The target was uridine kinase, the enzyme that phosphorylates uridine and cytidine in pyrimidine salvage. The site was a largely helical stretch of its surface, with an adjoining loop, where nonpolar side chains lay among charged ones.

Target sequence: MSTNELINVMKKHKENRFILGIDGLSRSGKTTFVANLKENMKQEGIPFHIFHIDDHIVERNKRYHTGYEEWYEYYYLQWDIEWLRQKFFQKLQHETKLKLPFFHEETDICEMEKVQIPIVGVIVIEGVFLQRKEWRDFFHYMVYLDCPREIRFLRESEETQKNLSKFENRYWKAEDYYLETELPRDRADLVIE

Starting design, a 63-residue minibinder: SEEEIERLRRLIASILPRFIQEVQRNGPNSPRAQEYAAGLVRLIIRLAEAMEEYRRQRGRQQQ

Co-folded model of the target and the binder:
Amino acid sequence: MSTNELINVMKKHKENRFILGIDGLSRSGKTTFVANLKENMKQEGIPFHIFHIDDHIVERNKRYHTGYEEWYEYYYLQWDIEWLRQKFFQKLQHETKLKLPFFHEETDICEMEKVQIPIVGVIVIEGVFLQRKEWRDFFHYMVYLDCPREIRFLRESEETQKNLSKFENRYWKAEDYYLETELPRDRADLVIE
Amino acid sequence: SEEEIERLRRLIASILPRFIQEVQRNGPNSPRAQEYAAGLVRLIIRLAEAMEEYRRQRGRQQQ
């Protein structure tokens, strides 16, 4: 039901490039939401491309054991925020060919890859912290998936749950910082609960 | 270990009120209430196992 409003917005703007953000904290249901959105766009004949911001994180030595606190590493150092602003978000407005670094977890290597995107249609960007001040103005429409922290934690594997100090010092502090400074629920065009 | 027991106790204590809130707001059969319930059951079982293992280890140390 809530996606019907979003589908109508996408149809209204499909003759132009429409940049759609799907913002939500880790384990908030973004993957399922985007998979459903993808099927809806196919059914409506809407050209699209989907970016996952987690594909564009930096190598581990730039975001772990840096001398900064862990929450700062996750919020500010996980991505090259200014590079992505200039070479992704700005270019996304008009370019049809992009060169982006893709992070490969298995090798801990970023490799530059060429990406073709449609001239018109919906460009979906899915990820965490999308409404940071450096990026938020590039989106035409923002969806925020609002899922309680406790539910999101219960979705983690049992092995991952054992490292509670990493959640307390890295993930949850960064999430609190985001929620307090950027107010993503209040600023989003559509909130999904 | 004592650390694992304390971790599980804190986690259950933080999650249980959220489950109760969800049930009060949307009923016990809401998908979110069911997700809380399943998660809490898993945590309670792990806590019981951790407490039993700790009890056995203390028994061996006192022999």
């Amino acid at each position: 039901m809530s996606t019907n409003e979003l589908i109508n917005v996408m149809k209204k703007h499909k003759e132009n490039r429409f940049i759609l953000g799907i913002d939500g904290l880790s384990r908030s249901g973004k993957t399922t939401f985007v998979a459903n959105l993808k099927e809806n766009m196919k059914q409506e004949g809407i050209p699209f491309h989907i970016f996952h911001i987690d594909d564009h994180i930096v190598e581990r030595n730039k975001r772990y054991h840096t001398g900064y606190e862990e929450w700062y590493e996750y919020y500010y150092l996980q991505w090259d925020i200014e590079w992505l602003r200039q070479k992704f978000f700005q270019k996304l407005q008009h370019e049809t060919k992009l060169k982006l670094p893709f992070f490969h977890e298995e090798t801990d290597i970023c490799e530059m890859e060429k990406v073709q995107i449609p001239i018109v249609g919906v460009i979906v960007i899915e990820g965490v912290f999308l409404q940071r001040k450096e990026w938020r103005d590039f989106f035409h429409y923002m969806v925020y998936l609002d899922c309680p922290r406790e539910i999101r934690f219960l979705r983690e594997s049992e092995e991952t749950q054992k490292n509670l100090s990493k959640f307390e010092n890295r993930y949850w502090k960064a999430e609190d910082y985001y929620l307090e400074t950027e107010l993503p629920r209040d600023r989003a065009d559509l909130v999904i609960e | 270990s004592e650390e694992e027991i304390e971790r599980l106790r804190r986690l259950i204590a933080s999650i249980l009120p959220r489950f109760i809130q969800e049930v009060q707001r949307n009923g016990p059969n809401s998908p979110r209430a069911q997700e809380y319930a399943a998660g809490l059951v898993r945590l309670i079982i792990r806590l019981a196992e951790a407490m039993e293992e700790y009890r056995r280890q203390r028994g061996r140390q006192q022999q």

Nothing was measured at the bench: both the structures and the effects of mutations were computed.

## Candidate 1: R18L, E35R, Y36Q

In the starting binder, R18 on helix 1 formed a salt bridge with target E150. On helix 2, E35 paired with target R155, and both E35 and Y36 lay against target I151. With all three mutated, predicted binding was much weaker, and the starting design remained the current lead.

No reliable pose emerged. Removing the salt bridges and placing a positive charge near target R155 may have contributed, but the mutations were not separated.

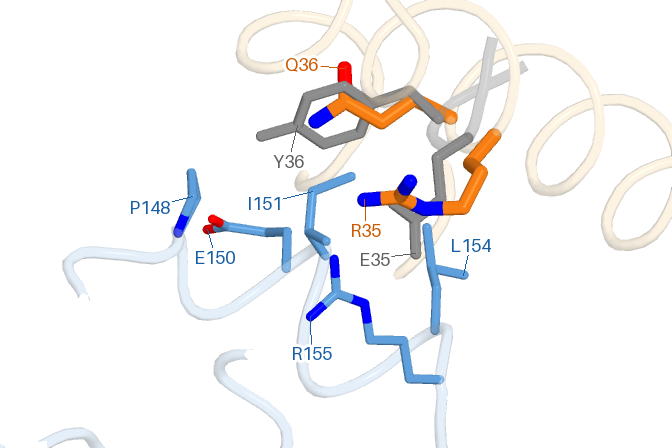
E35R and Y36Q overlaid on the earlier pose, with old side chains in gray, new ones in orange, and target P148, E150, I151, L154 and R155 in blue. In every panel, a dashed line is a polar contact in that particular model; some don't hold up in repeat predictions, and the text doesn't count them.

## Candidate 2: E3R, R7F, R18L, E35I

Binder E3 had no steady partner, while R7 touched target L164 and hydrogen-bonded to the backbone of Q161. Binder R18 and E35 held their salt bridges. The modelled interface improved, and all four mutations were carried forward.

F7 settled against target L164, E168 and W172, and I35 against target I151 and L154. L18 stayed on target E150, which gained a hydrogen bond from binder S14, while R3 grazed target E168. Broader nonpolar contact probably outweighed the lost charge pairs.

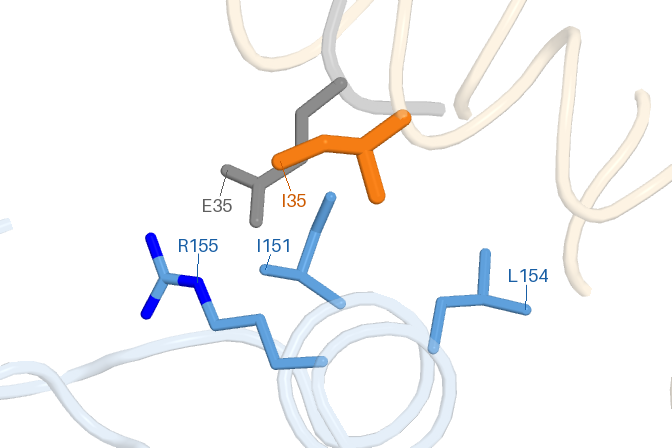
E35I beside target I151, L154 and R155.

## Candidate 3: I15N

Binder I15, on helix 1, rested on target E150 and L154. Asparagine left predicted binding about the same, and the mutation was not kept.

The binder took a different pose, with N15 against target N16 and R17 and hydrogen-bonded to the latter's backbone. The tie therefore did not show that the original site tolerated a polar residue here.

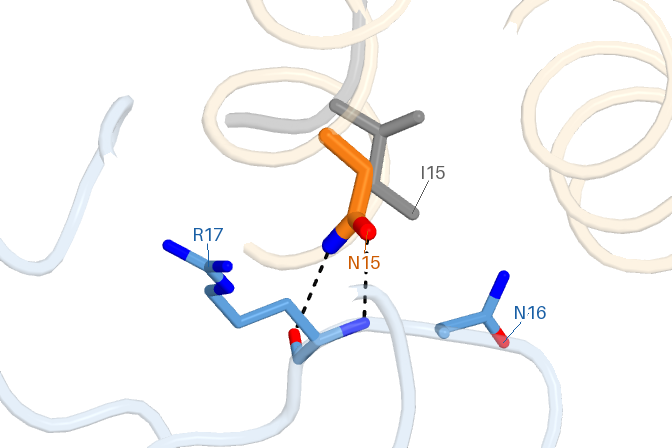
I15N near target N16 and R17, with the old binder overlaid on the new pose.

## Candidate 4: L8P

Binder L8 leaned on target L164 from helix 1. With proline in its place the modelled interface deteriorated, so leucine stayed.

P8 made no lasting contact, and binder E4 also lost target L164, although F7 reached target F153. Proline is shorter than leucine and lacks a backbone NH, so it may have both removed packing and disturbed the helix.

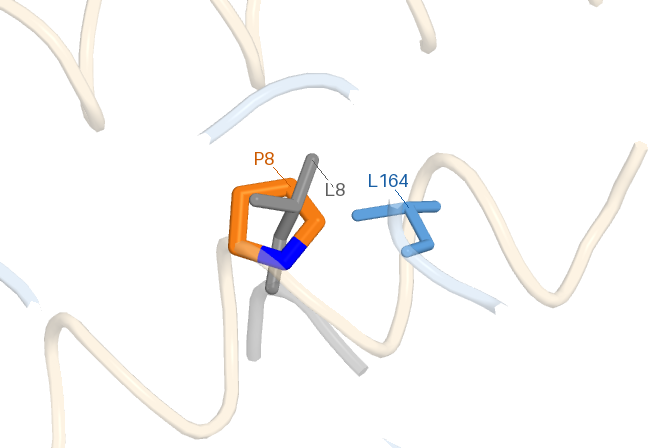
L8P beside target L164.

## Candidate 5: E4K

This mutation reversed the charge of binder E4, another helix 1 neighbour of target L164. Predicted binding was essentially unchanged, and the current lead stood.

K4 only brushed that leucine, while binder R46 came against target K162. Charge at position 4 seemed to matter little.

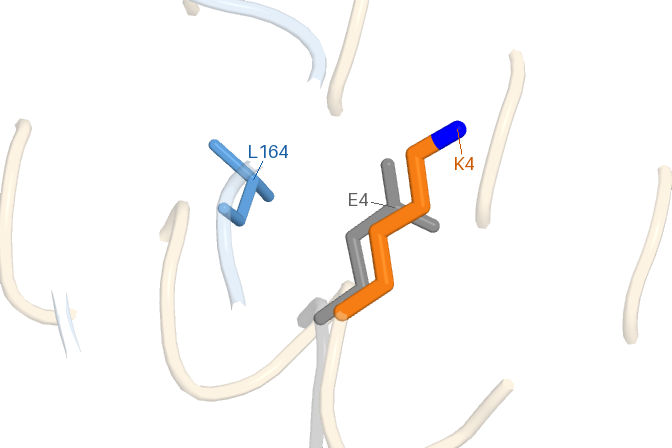
E4K beside target L164.

## Candidate 6: E4W, Y36F, R42E, L43M

Binder E4 touched target L164. On helix 2, Y36 met target I151, R42 formed a salt bridge with target E158, and L43 skimmed target F153 and L154. The modelled interface deteriorated sharply, and the set was dropped.

The binder could not be placed with confidence. Repulsion between the new E42 and target E158 was a plausible cause, though the other mutations could have shared the blame.

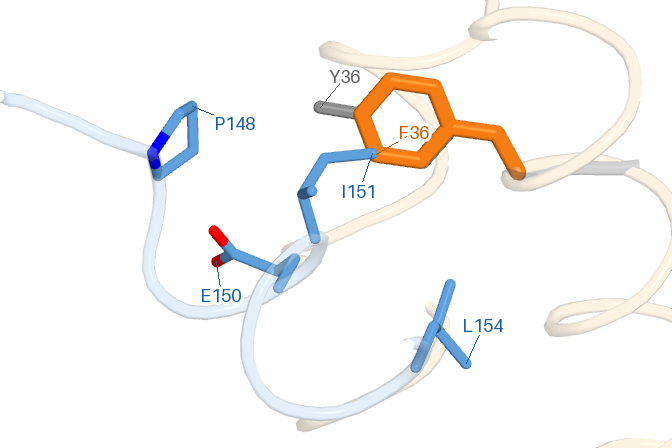
Y36F overlaid on the earlier pose, near target P148, E150, I151 and L154.

## Candidate 7: P31E, R32Y

Early in binder helix 2, P31 had no regular partner, and R32 touched target I151 while sitting near the like-charged R155. Predicted binding was stronger, making this candidate the current lead.

E31 formed a salt bridge with target R155, and Y32 covered target P148 and I151. Binder R3 also paired with target E168. Exchanging repulsion for attraction and adding a ring against nonpolar surface could both have helped.

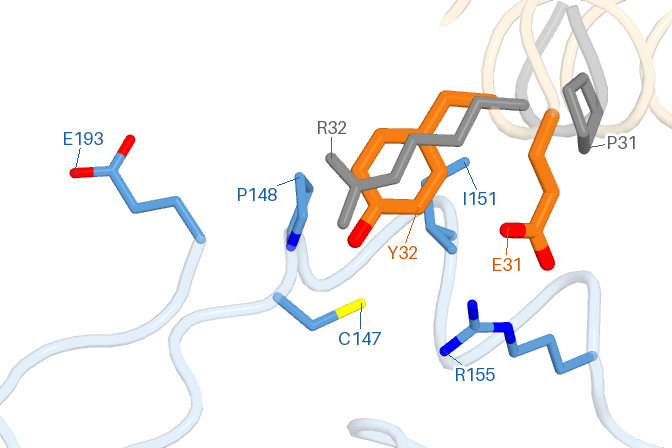
R32Y and P31E among target C147, P148, I151, R155 and E193.

## Candidate 8: F7L, L18V, Y32Q, G39N

Binder F7 lay against target L164, E168 and W172, L18 against target E150, and Y32 against target P148 and I151. G39, on helix 2, just reached target L154. The result was far weaker predicted binding, and nothing was retained.

With no dependable pose, the cause was uncertain. Losing the aromatic rings may have stripped away packing, and asparagine may have crowded the space glycine had left open.

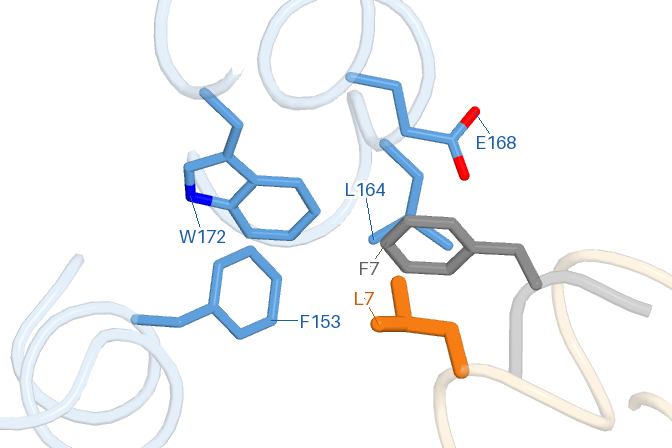
F7L near target F153, L164, E168 and W172.

## Candidate 9: V41P

Binder V41 sat in helix 2 without any steady target contact. The modelled interface improved with proline, which joined the current lead.

P41 also stayed clear of the target, but binder L8, Y32 and L43 gained packing against target L164, C147 and L154, respectively. Proline may have adjusted the helix, though its own contacts did not explain the gain.

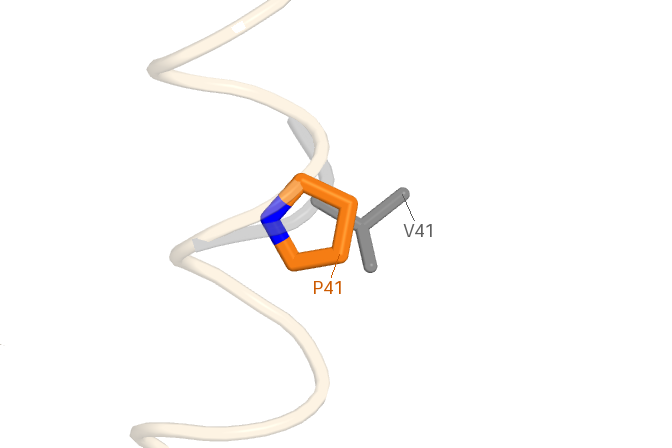
V41P, with no target residue close enough to be drawn.

## Candidate 10: Y32S, G39L, R42H

Binder Y32 spanned target C147, P148 and I151, G39 grazed target L154, and R42 paired with target E158. Predicted binding became much weaker, leaving the current lead in place.

No trustworthy pose was found. Loss of the ring, added bulk at position 39 and loss of the arginine's charge were all possible causes.

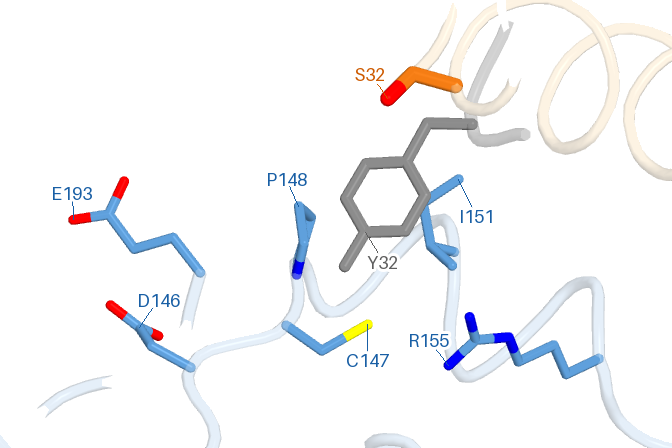
Y32S overlaid on the earlier pose, near target D146, C147, P148, I151, R155 and E193.

## Candidate 11: S14N, L43Y

Binder S14, on helix 1, hydrogen-bonded to target E150, and L43 rested on target L154. Mutating both made the modelled interface deteriorate severely, and neither change was kept.

The pose was again unresolved. Both replacements were larger and may not have fitted their closely packed surroundings.

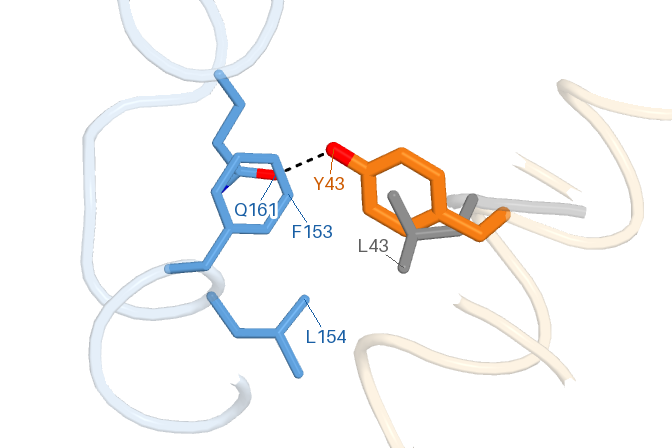
L43Y near target F153, L154 and Q161.

## Candidate 12: L43A

Here binder L43, the neighbour of target L154, was mutated alone. Predicted binding was far weaker, so leucine was retained.

Alanine made no steady target contact, and binder L8 and R46 lost their hold on target L164, although F7 gained target F153. Leucine's nonpolar bulk apparently helped seat both helices.

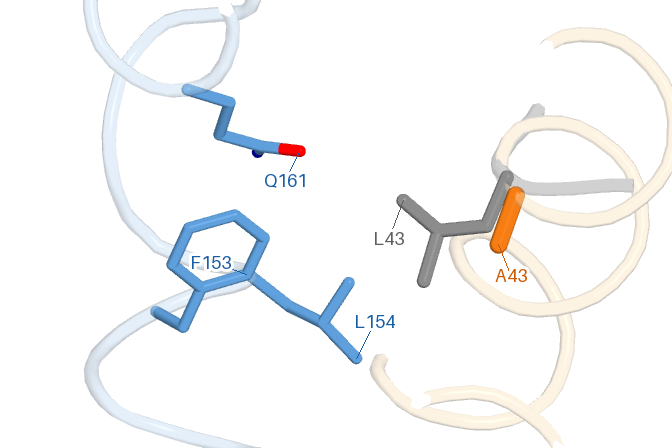
L43A near target F153, L154 and Q161.

## Candidate 13: F7R, I15V, E31P

Two mutations restored starting residues: one replaced binder F7, which met target L164, E168 and W172, and the other replaced E31, the partner of target R155. The third shortened I15, beside target E150. The modelled interface deteriorated greatly, and the candidate was discarded.

R7 touched target L164 and S165 and formed a salt bridge with E168, but lost W172. V15 kept target E150, while P31 had no partner. The hydrogen bond from binder S14 and packing by E4 and L43 also disappeared. The new charge pair seemingly could not offset these losses.

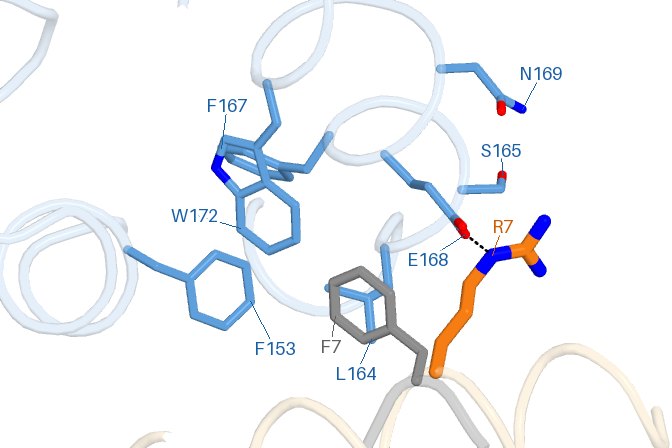
F7R among target F153, L164, S165, F167, E168, N169 and W172.

## Candidate 14: I15A, L18Y, Y32F

Binder I15 and L18 both touched target E150, while Y32 covered target C147, P148 and I151. Much weaker predicted binding followed, and the current lead was unchanged.

Y18 now occupied target P148 and I151, F32 moved to target R155, and A15 only skimmed target I151 and L154. Other contacts shifted too, with binder S14 losing its packing against target E150. The new ring at position 18 may have competed for the patch that Y32 had held.

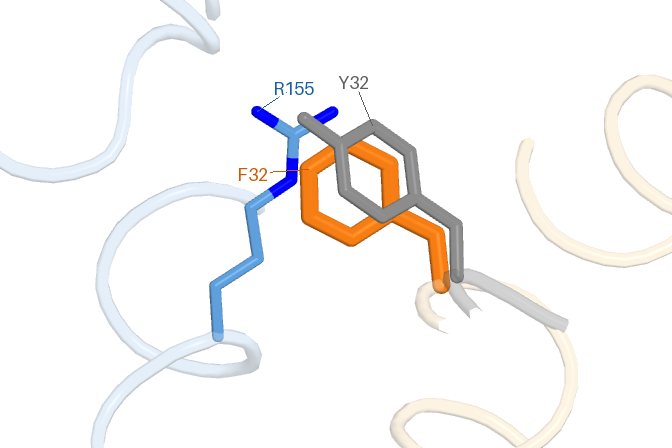
Y32F near target R155, with the old binder overlaid on the new pose.

## Candidate 15: E4D, I20R, R46M

Binder E4 and the helix 2 residue R46 both touched target L164, and R46 hydrogen-bonded to the backbone of target Q161. I20, on helix 1, had no steady partner. Predicted binding was stronger, and all three mutations were kept.

D4 remained on target L164, R20 stayed off the interface, and M46 lay along target Q161 and K162. Methionine may have suited the aliphatic parts of those side chains, but its contribution was not isolated.

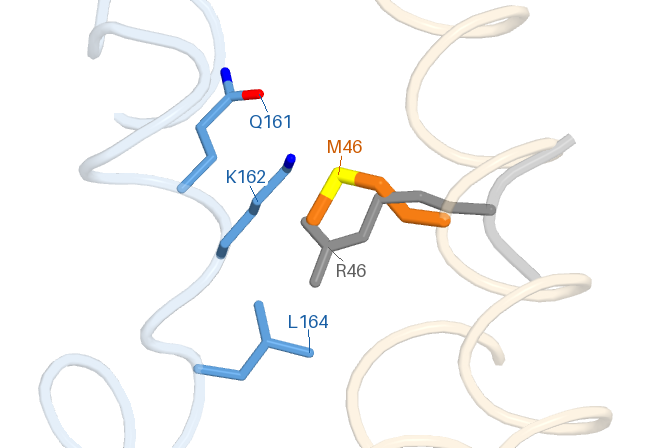
R46M beside target Q161, K162 and L164.

## The final design and what the target favored

Candidate 15 was the best overall, with far stronger predicted binding than the start. It carried E3R, E4D, R7F, R18L, I20R, P31E, R32Y, E35I, V41P and R46M.

Final sequence: SERDIEFLRRLIASILPLFRQEVQRNGPNSEYAQIYAAGLPRLIIMLAEAMEEYRRQRGRQQQ

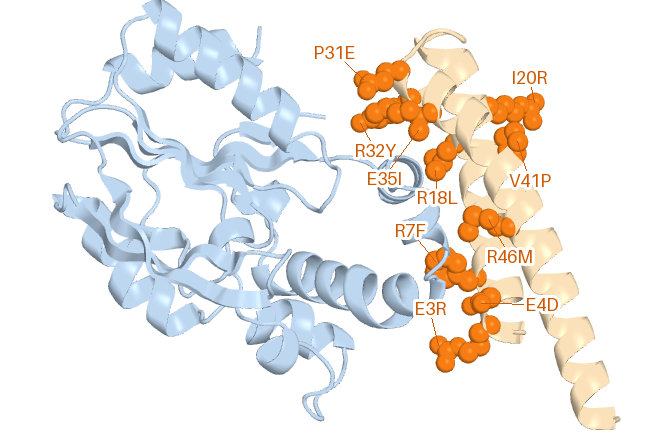
The final complex, with the target in pale blue, the binder in pale orange and side chains that differ from the start as orange spheres.

The predictions favored a nonpolar centre, with binder L11, I15, I35, Y36 and L43 covering target I151, F153 and L154. Aromatic rings flanked it: F7 against target L164, F167, E168 and W172, and Y32 against target P148 and I151. Single mutations supported leucine at binder position 43 and at position 8, beside target L164. The evidence for the rings came only from combined mutations.

Around this centre, the favored designs matched polar partners: binder R3 with target E168, E31 with target R155, a small hydrogen-bonding S14 with target E150, and R42 with target E158 and Q161. Position 4 accepted either charge, and position 46 accommodated methionine.

The predictions argued against shrinking L43 and against proline at contact position 8, although proline helped at position 41, off the interface. Less certainly, they disfavored losing the flanking rings, enlarging G39, and placing like charges beside target R155 or E158.